# Supplementary Note: Substitutions in a three-helix minibinder against a DUF4352 domain from Flexivirga

## The two chains and the site

The target is a DUF4352 domain-containing protein from Flexivirga; the chain shown may be one domain of a longer protein.

Target sequence: MINGDSSGKFKLAVKSMVKAPASAYAAANLNKSNGTLYYVNFDVTNLGGSKYGFHPTSVNMFELRPVFGASQKGRTGGAPLQDMPGCKAGSYTNMSVGQTASACYFYQITGPAPTQVMWYDFTTKIVWSK

The binder is a 70-residue minibinder.

Starting binder sequence: GPVTEKELYKLAKEAIAIANKIKDPKIIDLMVKLAANIFGKSLDPDPKIRKSVKPELKTLIKVIEALAKQ

The two are predicted to dock like this:
């Protein structure tokens, strides 16, 4: 259970972190020379208490991200603004309390493949390992 | 002093808090995505891109404030 301030409480389950297909770079107008593109797929459950409603982007992409090691640099990616191959643009439809939705964020990273995903709000850190 | 990732995080969270005051949920969604994508550039290997994050977040906050008044 995560307490997300104005987003209220939610449950977060990281389902996978995978390399994006080669076609994703062109689809998102990304240069492969800036790093390897990874998708993080997750499920989120609204546990209530949000101020303004709850949607999958209440899990902010700058809180949920791969853990970078010392030899990795990267552009933190984004929630897709339009569908990418294998990473659907999120629906920002409000979720009822108890509802679960799936979402996908992408990240372009130089260096070795990341092995962990974290949720980090500069106070609480939660880590998922492969 | 130098801008830290935590300071940039706080700016991005400010943008999102203000964006939640906008009337149109599609515009809220777009502003939240833009704030997140700008903050994500703070980890870019290109220092020119990293340096752009703070002024871009500040500009986005001004846009969001104007939209929230509508």
């Amino acid at each position: 259970m995560i307490n997300g301030d104005s987003s209220g409480k939610f449950k977060l389950a990281v389902k996978s972190m995978v390399k994006a297909p080669a076609s994703a770079y062109a689809a998102a107008n990304l240069n492969k020379s800036n790093g390897t593109l990874y998708y993080v797929n997750f499920d989120v459950t609204n546990l209530g208490g949000s101020k303004y409603g709850f949607h999958p982007t209440s899990v902010n992409m700058f809180e949920l991200r791969p853990v970078f090691g010392a030899s990795q640099k990267g552009r933190t990616g984004g929630a897709p603004l339009q569908d990418m191959p294998g990473c659907k643009a999120g629906s920002y439809t409000n979720m009822s309390v108890g509802q679960t939705a799936s979402a996908c964020y992408f990240y372009q990273i130089t260096g070795p493949a990341p092995t962990q995903v974290m949720w980090y709000d500069f106070t609480t850190k939660i880590v998922w390992s492969k | 002093g130098p801008v830290t990732e935590k300071e940039l995080y706080k700016l991005a969270k400010e943008a999102i808090a203000i964006a939640n005051k906008i009337k149109d949920p599609k515009i809220i969604d777009l502003m939240v995505k833009l704030a997140a994508n700008i903050f994500g550039k703070s980890l870019d290997p290109d220092p020119k891109i990293r340096k752009s994050v703070k002024p871009e977040l500040k500009t986005l906050i001004k846009v969001i404030e104007a939209l929230a008044k509508q």

Every structure and every binding outcome below is computed by a model, not measured at the bench, so whether any of these designs really binds is unknown.

The target offers a mixed surface. Near its middle lies the stretch N60, M61, F62 and E63, where a greasy ring sits next to an acid. F122 and the basic residue R65 lie to one side. Y52, H55 and Y92 add aromatic surface, A79 and L81 form a small greasy patch, and the strand residues K73 and R75 carry positive charge.

The starting binder meets this surface with its first two helices and the loop that follows them. On helix 1, E5 forms a salt bridge with R65 and packs against F122, which K6 also touches. Y9 packs on F62, E63, D121 and F122 and hydrogen-bonds to E63. A12, K13 and I16 all lie on F62, with K13 also paired to E63, and N20 rests on Y52. On helix 2, D29 touches Y92, K33 covers A79 and L81, A36 and F39 reach the M61–F62 region, and L43 packs on F68. In the loop, D44 forms a salt bridge with R75 and P45 lies against G74. Helix 3 makes no steady contact.

Each mutant is built on the current lead, which at first is this starting design.

## Helix 1 over F62, helix 2 over A79 and L81

The first mutant carries A12R/I16L. Both original residues are on helix 1 and pack on the target's F62. A12R/I16L in the binder is predicted to weaken binding to the target by a large margin, so the starting design remains the lead. Neither new side chain is placed with confidence. Arginine is far bulkier than alanine and may not fit against F62, but the two substitutions are not separated here.

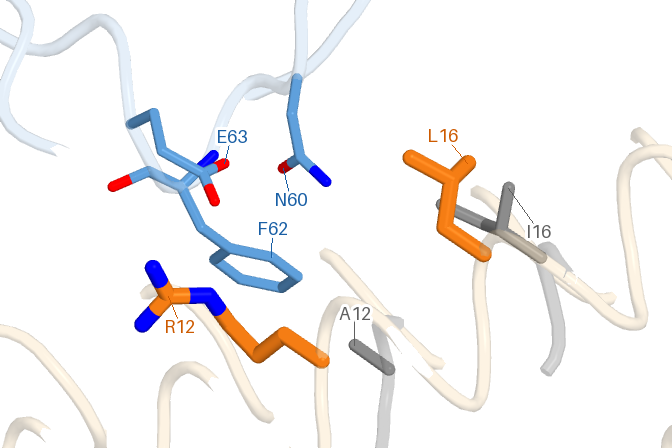
Close-up of A12R and I16L near target residues N60, F62 and E63, with the old side chains in gray, the new ones in orange and the target in blue. Here and below, any dashes link polar atoms that lie close in one sampled model; only those that persist from model to model count as bonds in the text.

K33D comes next, on helix 2. K33 lies along the target's A79 and L81. The modeled complex suggests that K33D, versus the current lead, loosens binding to the target, and the substitution is dropped. The model gives D33 no dependable position. A likely reason is reach: aspartate is shorter than lysine and lacks the long carbon chain that can cover a greasy patch.

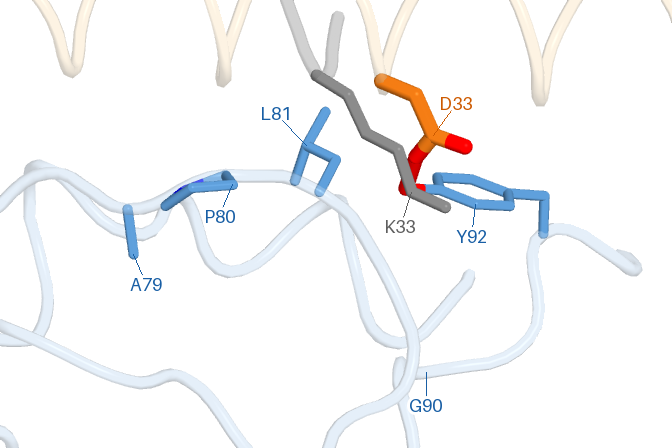
Close-up of K33D near target residues A79, P80, L81, G90 and Y92.

A12S returns to helix 1, where A12 packs on F62. Our model estimates that A12S leaves binding about where it was, and the lead does not change. S12 still packs on F62. Elsewhere L43 picks up a contact with G74 while K13 loses its packing on F62. Serine is nearly as small as alanine, which probably explains why it is tolerated.

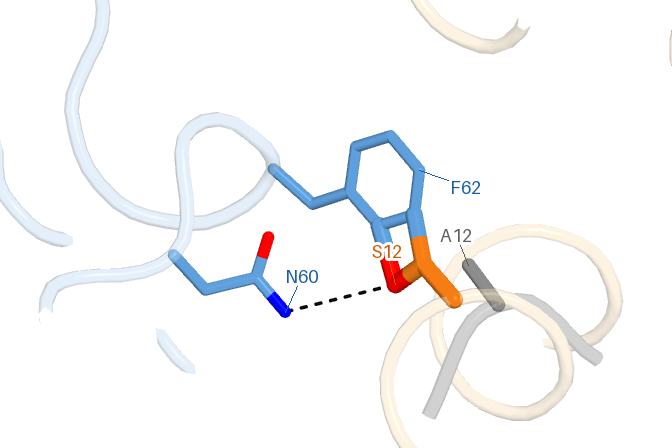
Close-up of A12S near target residues N60 and F62.

A12L/I49Y tests a larger greasy residue at position 12 together with a change on helix 3. A12 packs on F62, whereas I49 has no steady contact with the target. A12L/I49Y in the binder is predicted to weaken binding to the target, and the lead stands. Neither new residue has a reliable modeled placement. Leucine may be too large for the space that alanine and serine fill, though I49Y could also contribute.

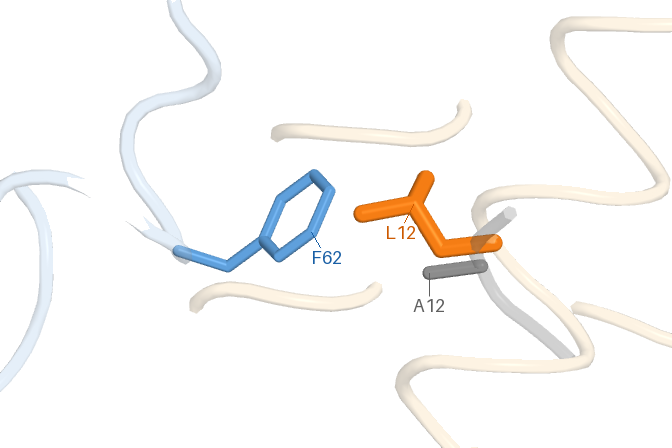
Close-up of A12L near target residue F62.

A36R/F39P alters two helix 2 residues. A36 packs on M61 and F62, and F39 packs on F62. The modeled complex suggests that A36R/F39P, versus the current lead, loosens binding to the target, so neither substitution is kept. The contacts of R36 and P39 cannot be read with confidence. Proline generally disrupts a helix and also removes the aromatic ring at position 39, which is a plausible cause, but the share owed to A36R is unknown.

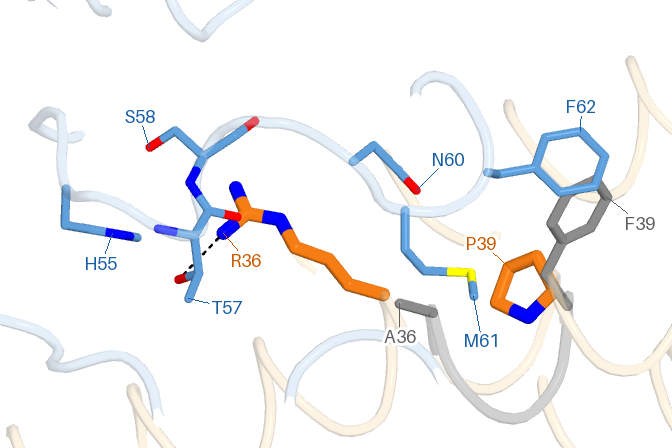
Close-up of A36R and F39P near target residues H55, T57, S58, N60, M61 and F62.

## The E63 edge and its aromatic neighbours

Y9K replaces the helix 1 tyrosine that packs on F62, E63, D121 and F122 and hydrogen-bonds to E63. Our model estimates that Y9K diminishes binding, and the starting design is still the lead. No trustworthy position emerges for K9. Lysine's positive charge might be expected to suit the acids E63 and D121, but it has no aromatic ring to lay against F62 and F122, and that loss probably matters more.

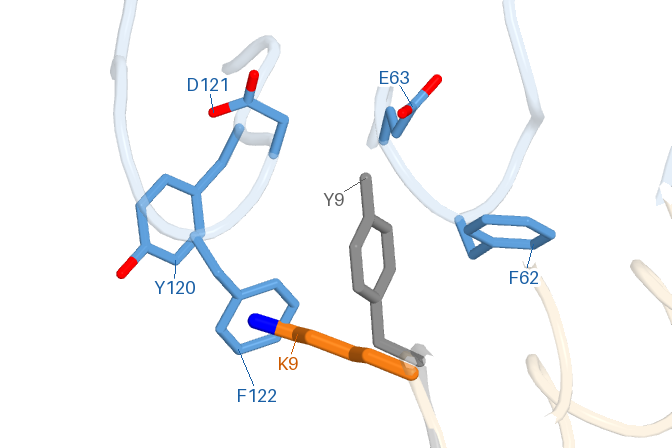
Close-up of Y9K, with the mutant laid onto the earlier design's pose, near target residues F62, E63, Y120, D121 and F122.

K13Q/D44P changes two charged residues at once. K13, on helix 1, packs on F62 and forms a salt bridge with E63; D44, in the loop, forms one with R75. K13Q/D44P in the binder is predicted to weaken binding to the target severely, and it is not carried forward. Neither replacement settles into a clear modeled position. Glutamine and proline are both uncharged, so neither can form the salt bridge its predecessor made. Which loss costs more cannot be told from this pair.

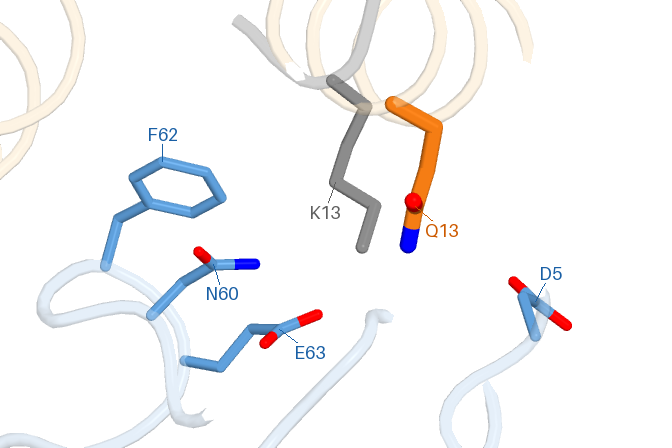
Close-up of K13Q, with the mutant laid onto the earlier design's pose, near target residues D5, N60, F62 and E63.

Y9F goes back to the helix 1 tyrosine and its contacts with F62, E63, D121 and F122. It keeps the ring and removes only the hydroxyl. The modeled complex suggests that Y9F, versus the current lead, loosens binding to the target, so Y9 stays. F9 has no confidently modeled contacts. Phenylalanine cannot make the side-chain hydrogen bond to E63, which is the simplest explanation. Taken with Y9K, the result suggests that ring and hydroxyl both count.

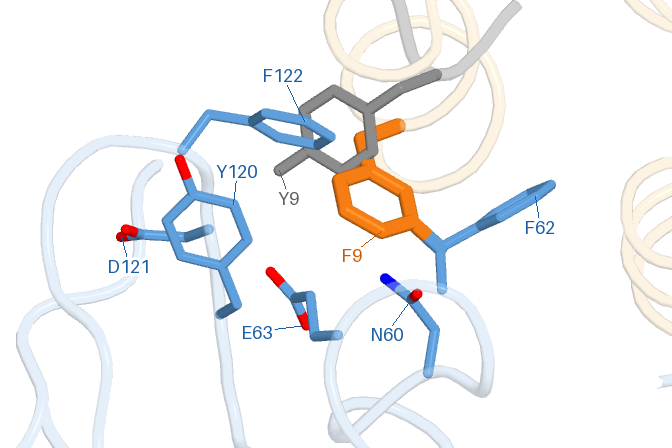
Close-up of Y9F near target residues N60, F62, E63, Y120, D121 and F122.

K6Y/N20H changes both ends of helix 1's contact surface. K6 packs on F122 and N20 packs on Y52. Our model estimates that K6Y/N20H does not change binding appreciably, and the lead is retained. Y6 still packs on F122 and H20 still packs on Y52. Aromatic residues can stack on aromatic neighbours, so the old contacts are plausibly replaced like for like, with no clear gain.

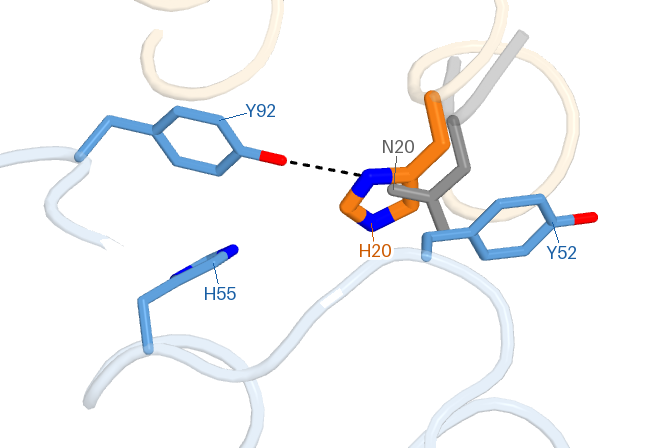
Close-up of N20H near target residues Y52, H55 and Y92.

## The middle of helix 2 and the R65 end of helix 1

I28K/A36D places two charged residues on helix 2. I28 has no steady target contact, while A36 packs on M61 and F62. I28K/A36D in the binder is predicted to strengthen binding to the target. Both substitutions are carried forward, and this mutant becomes the current lead. The side chain of K28 hydrogen-bonds to the backbone of Y52. D36 packs on N60, M61 and F62 and hydrogen-bonds to the backbone of M61. Nearby, K26 reaches Y92, D29 hydrogen-bonds to T57 and K33 touches T57. The likely gain is polar: aspartate is small enough to keep alanine's packing and adds a hydrogen bond. The pair was tested together, however, so the credit is shared.

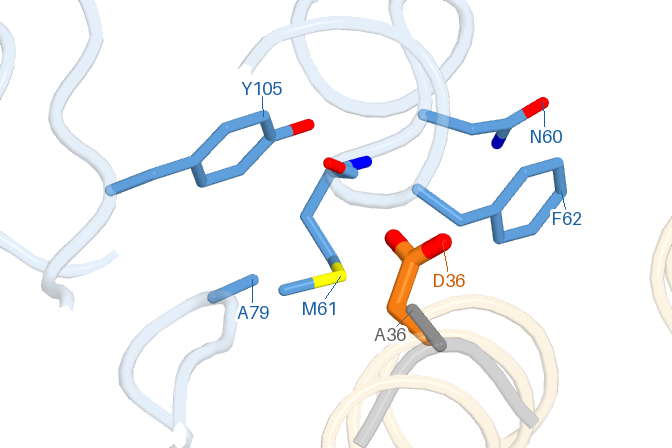
Close-up of A36D near target residues N60, M61, F62, A79 and Y105.

E5F is made on this new lead. E5, on helix 1, forms a salt bridge with R65 and packs on F122. The modeled complex suggests that E5F, versus the current lead, loosens binding to the target, and E5 is kept. F5 still packs on F122, and K13 gains packing on E63, but D36 loses its hydrogen bond to the backbone of M61. Phenylalanine has no charge to pair with R65, which probably outweighs the retained aromatic contact.

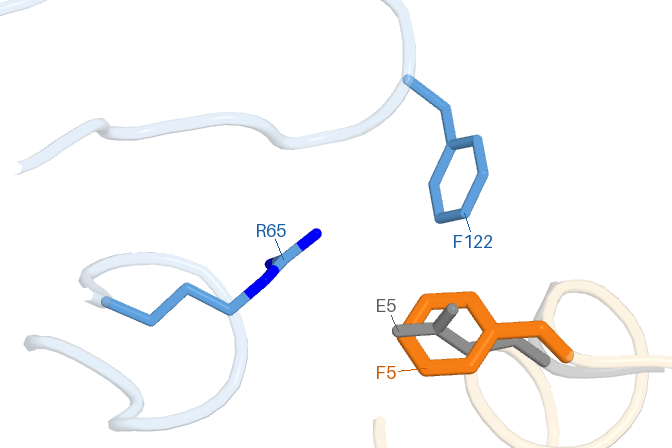
Close-up of E5F near target residues R65 and F122.

## The loop after helix 2, beside K73 and R75

P45S alters the loop. In the current lead, P45 packs on R75. Our model estimates that P45S boosts binding. The substitution is carried forward, and the lead now holds I28K, A36D and P45S. S45 itself makes only a fleeting contact with K73, so its own contacts do not explain the gain. The clearer change is at L43, which now packs on T76 and Y107. Removing the rigid proline may let the end of helix 2 settle better.

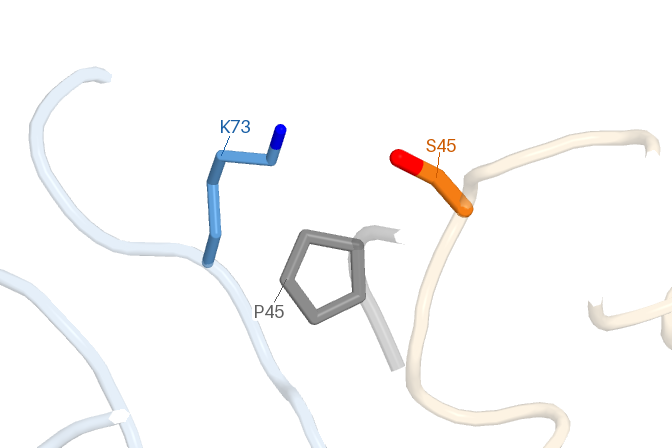
Close-up of P45S, with the old binder laid onto the new pose, near target residue K73.

K28P/D36Y revisits both helix 2 positions. In the lead, K28 only grazes H55, while D36 packs on M61, F62 and G78 and hydrogen-bonds to the backbone of A79. K28P/D36Y in the binder is predicted to weaken binding to the target by a wide margin, and the lead holds. Y36 actually makes more contacts: it packs on M61, F62, G78, A79 and Y105 and hydrogen-bonds to Y107 and to the backbone of L64. P28 makes no steady contact, and L43 loses Y107. The contacts at position 36 therefore do not explain the drop. Proline within a helix is a reasonable suspect, but the pair leaves this open.

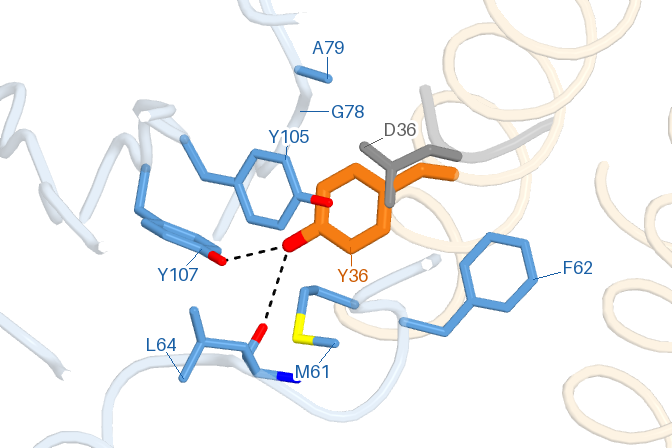
Close-up of D36Y near target residues M61, F62, L64, G78, A79, Y105 and Y107.

I16L/S45D joins a helix 1 change to a loop change. I16 packs on F62, and S45 barely meets K73. The modeled complex suggests that I16L/S45D, versus the current lead, tightens binding to the target. Both substitutions are carried forward, so the lead now has L16, K28, D36 and D45. L16 packs on N60 as well as F62, and D45 forms a salt bridge with K73. D36 gains A79, while L43 gives up T76. A negative side chain facing a lysine is the more obvious benefit, although the contribution of I16L is not isolated.

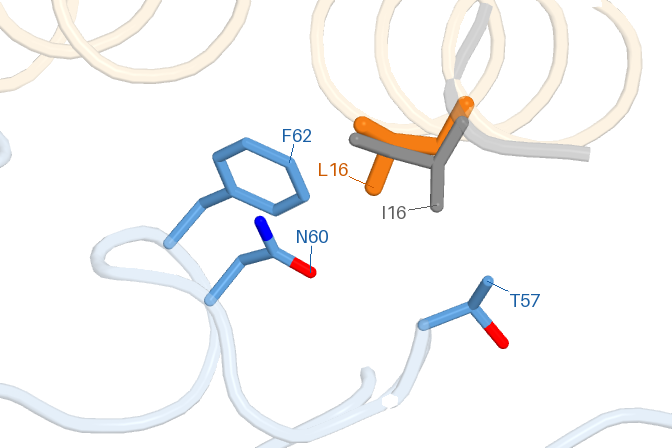
Close-up of I16L near target residues T57, N60 and F62.

## Helix 1 and helix 2 against Y52, N60, F62 and Y92

K13R/L16I keeps the charge at position 13 and restores isoleucine at position 16. K13 packs on F62, forms a salt bridge with E63 and hydrogen-bonds to the backbone of T57; L16 packs on N60 and F62. Our model estimates that K13R/L16I leaves binding essentially unchanged, and the lead is kept. R13 retains F62 and the E63 salt bridge, adds Y52, and hydrogen-bonds to the backbone of N60 instead of T57. I16 keeps only F62. Several small contacts shift elsewhere, some gained and some lost. Arginine shares lysine's positive charge, which probably preserves the key pairing with E63.

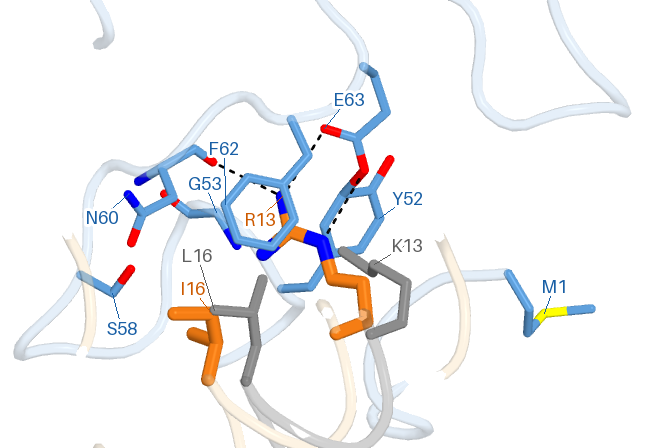
Close-up of K13R and L16I near target residues M1, Y52, G53, S58, N60, F62 and E63.

A12L/D29M tries leucine at position 12 again, now beside a helix 2 change. A12 packs on F62, and D29 lightly touches G90 and Y92. A12L/D29M in the binder is predicted to weaken binding to the target greatly, and neither substitution is adopted. L12 packs on N60 rather than F62, and M29 packs on Y92. E5, K21 and K33 each gain a contact, but D36 loses its hydrogen bond to N60 and its packing on A79, and the D45–K73 salt bridge disappears. The bulk of leucine may shift the helix off its best fit, though D29M may share the blame.

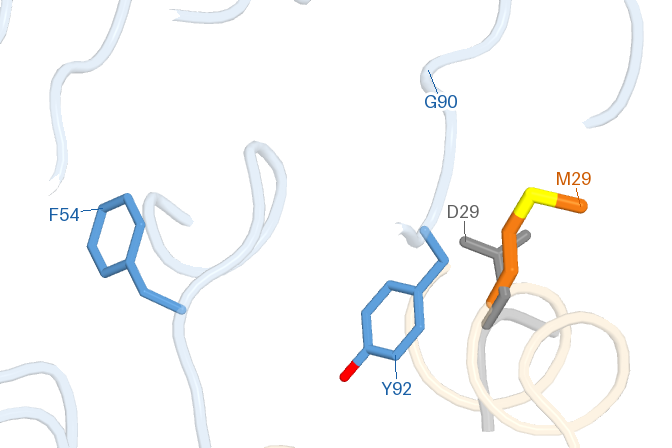
Close-up of D29M near target residues F54, G90 and Y92.

N20I/K41L makes two polar positions greasy. N20, on helix 1, packs on Y52; K41, on helix 2, skims R75 and T76. The modeled complex suggests that N20I/K41L, versus the current lead, loosens binding to the target substantially, and the lead is unchanged. Neither I20 nor L41 has a position that can be trusted. Both replacements lose the ability to form side-chain hydrogen bonds, which may be part of the cost, but the contacts offer no firm explanation.

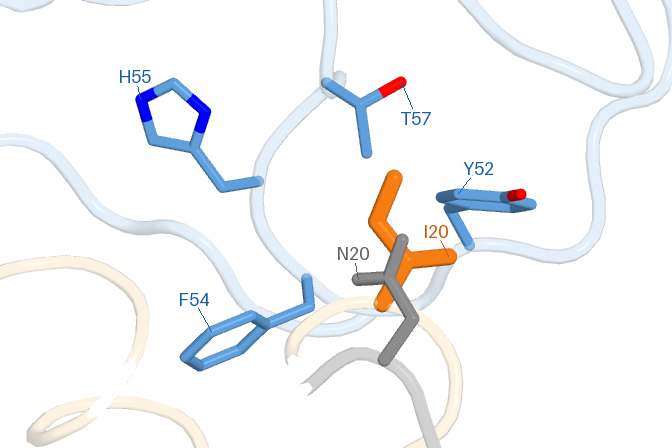
Close-up of N20I, with the mutant laid onto the earlier design's pose, near target residues Y52, F54, H55 and T57.

E5K/L16F changes helix 1 at two contact points. E5 forms the salt bridge with R65 and packs on F122; L16 packs on N60 and F62. Our model estimates that E5K/L16F diminishes binding heavily, so both original residues remain. The new side chains lack a well-defined modeled position. Lysine would face R65 with a like charge, a probable source of repulsion, while the effect of the larger phenylalanine cannot be judged separately.

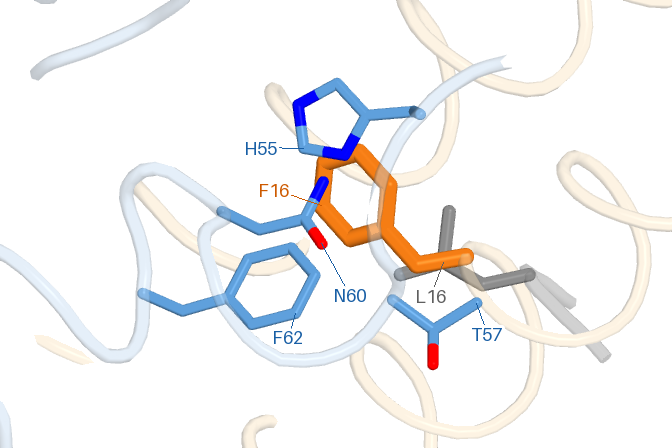
Close-up of L16F, with the mutant laid onto the earlier design's pose, near target residues H55, T57, N60 and F62.

## The end of helix 2, near R65, R75 and Y107

K41S/L43Y alters the last turn of helix 2. K41 brushes R75 and T76, and L43 packs on M61, R65 and Y107. K41S/L43Y in the binder is predicted to weaken binding to the target by a large amount, and it is set aside. S41 still brushes R75. Y43 packs on R65, F68 and Y107 and hydrogen-bonds to the backbone of L64, but no longer packs on M61. Farther along, V32 loses H55 and D36 loses both its packing on N60 and its hydrogen bond to it. The larger tyrosine may win local contacts at the expense of those made by the rest of helix 2.

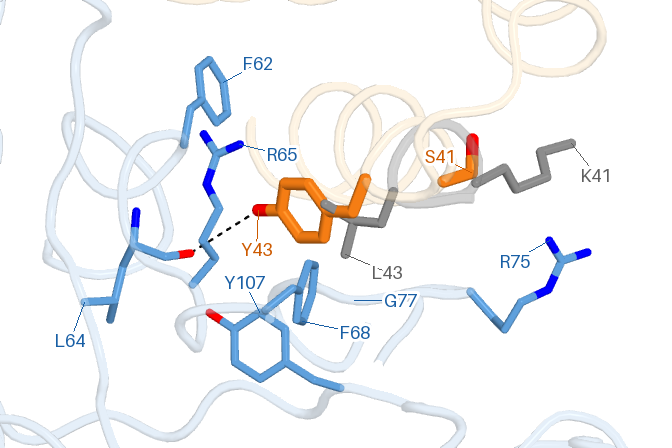
Close-up of L43Y and K41S near target residues F62, L64, R65, F68, R75, G77 and Y107.

## The best design and what the target wants

The best predicted design is the lead carrying I16L, I28K, A36D and P45D. It is expected to bind far better than the starting design.

Final binder sequence: GPVTEKELYKLAKEALAIANKIKDPKIKDLMVKLADNIFGKSLDDDPKIRKSVKPELKTLIKVIEALAKQ

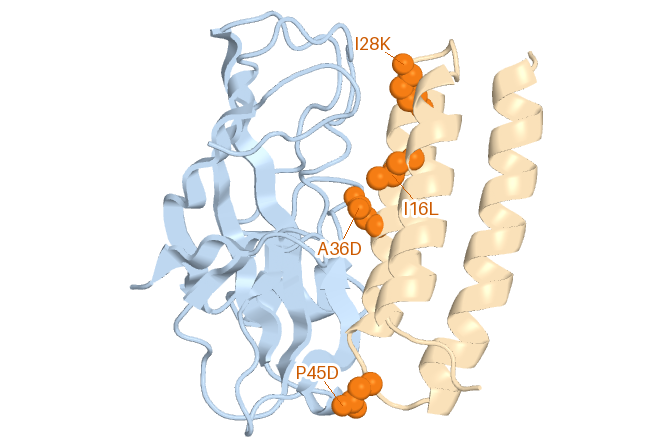
The whole final complex, with the target in pale blue, the binder in pale orange and the side chains that differ from the start as orange spheres.

The predictions favor a binder that matches this surface charge for charge and keeps its helices close. At the R65 and F122 end, position 5 should be acidic: phenylalanine keeps the aromatic contact yet is predicted to be worse, and lysine fares badly in a pair. Position 9 should be tyrosine, since neither a ring without the hydroxyl nor a positive charge without the ring is predicted to suffice. Position 13 should be positively charged to pair with E63; arginine appears to serve as well as lysine, while glutamine appears in a mutant that does much worse.

Over F62, position 12 should stay small. Alanine and serine are predicted to be equivalent, and every mutant with a larger residue there is worse, though each carried a second substitution. Position 16 suits leucine or isoleucine, with little sign of a strong preference between them. At position 20, polar asparagine or histidine looks safer than isoleucine, again judged from pairs.

On helix 2, the long chain of K33 suits A79 and L81, and a short acid there is predicted to hurt. Position 36 favors aspartate, which is compact and can hydrogen-bond around N60, M61 and A79; arginine and tyrosine both appear only in weaker pairs. F39 and L43 are best left as greasy contacts, and proline within this helix is best avoided. In the loop, acids suit the basic strand: D44 pairs with R75 and D45 with K73.

The broader lesson is that added contacts are not enough. Tyrosine at position 36 or 43 gains local contacts, yet both mutants are predicted to bind much less well. The predictions favor compact, charge-matched side chains that let both helices keep their contacts at the same time.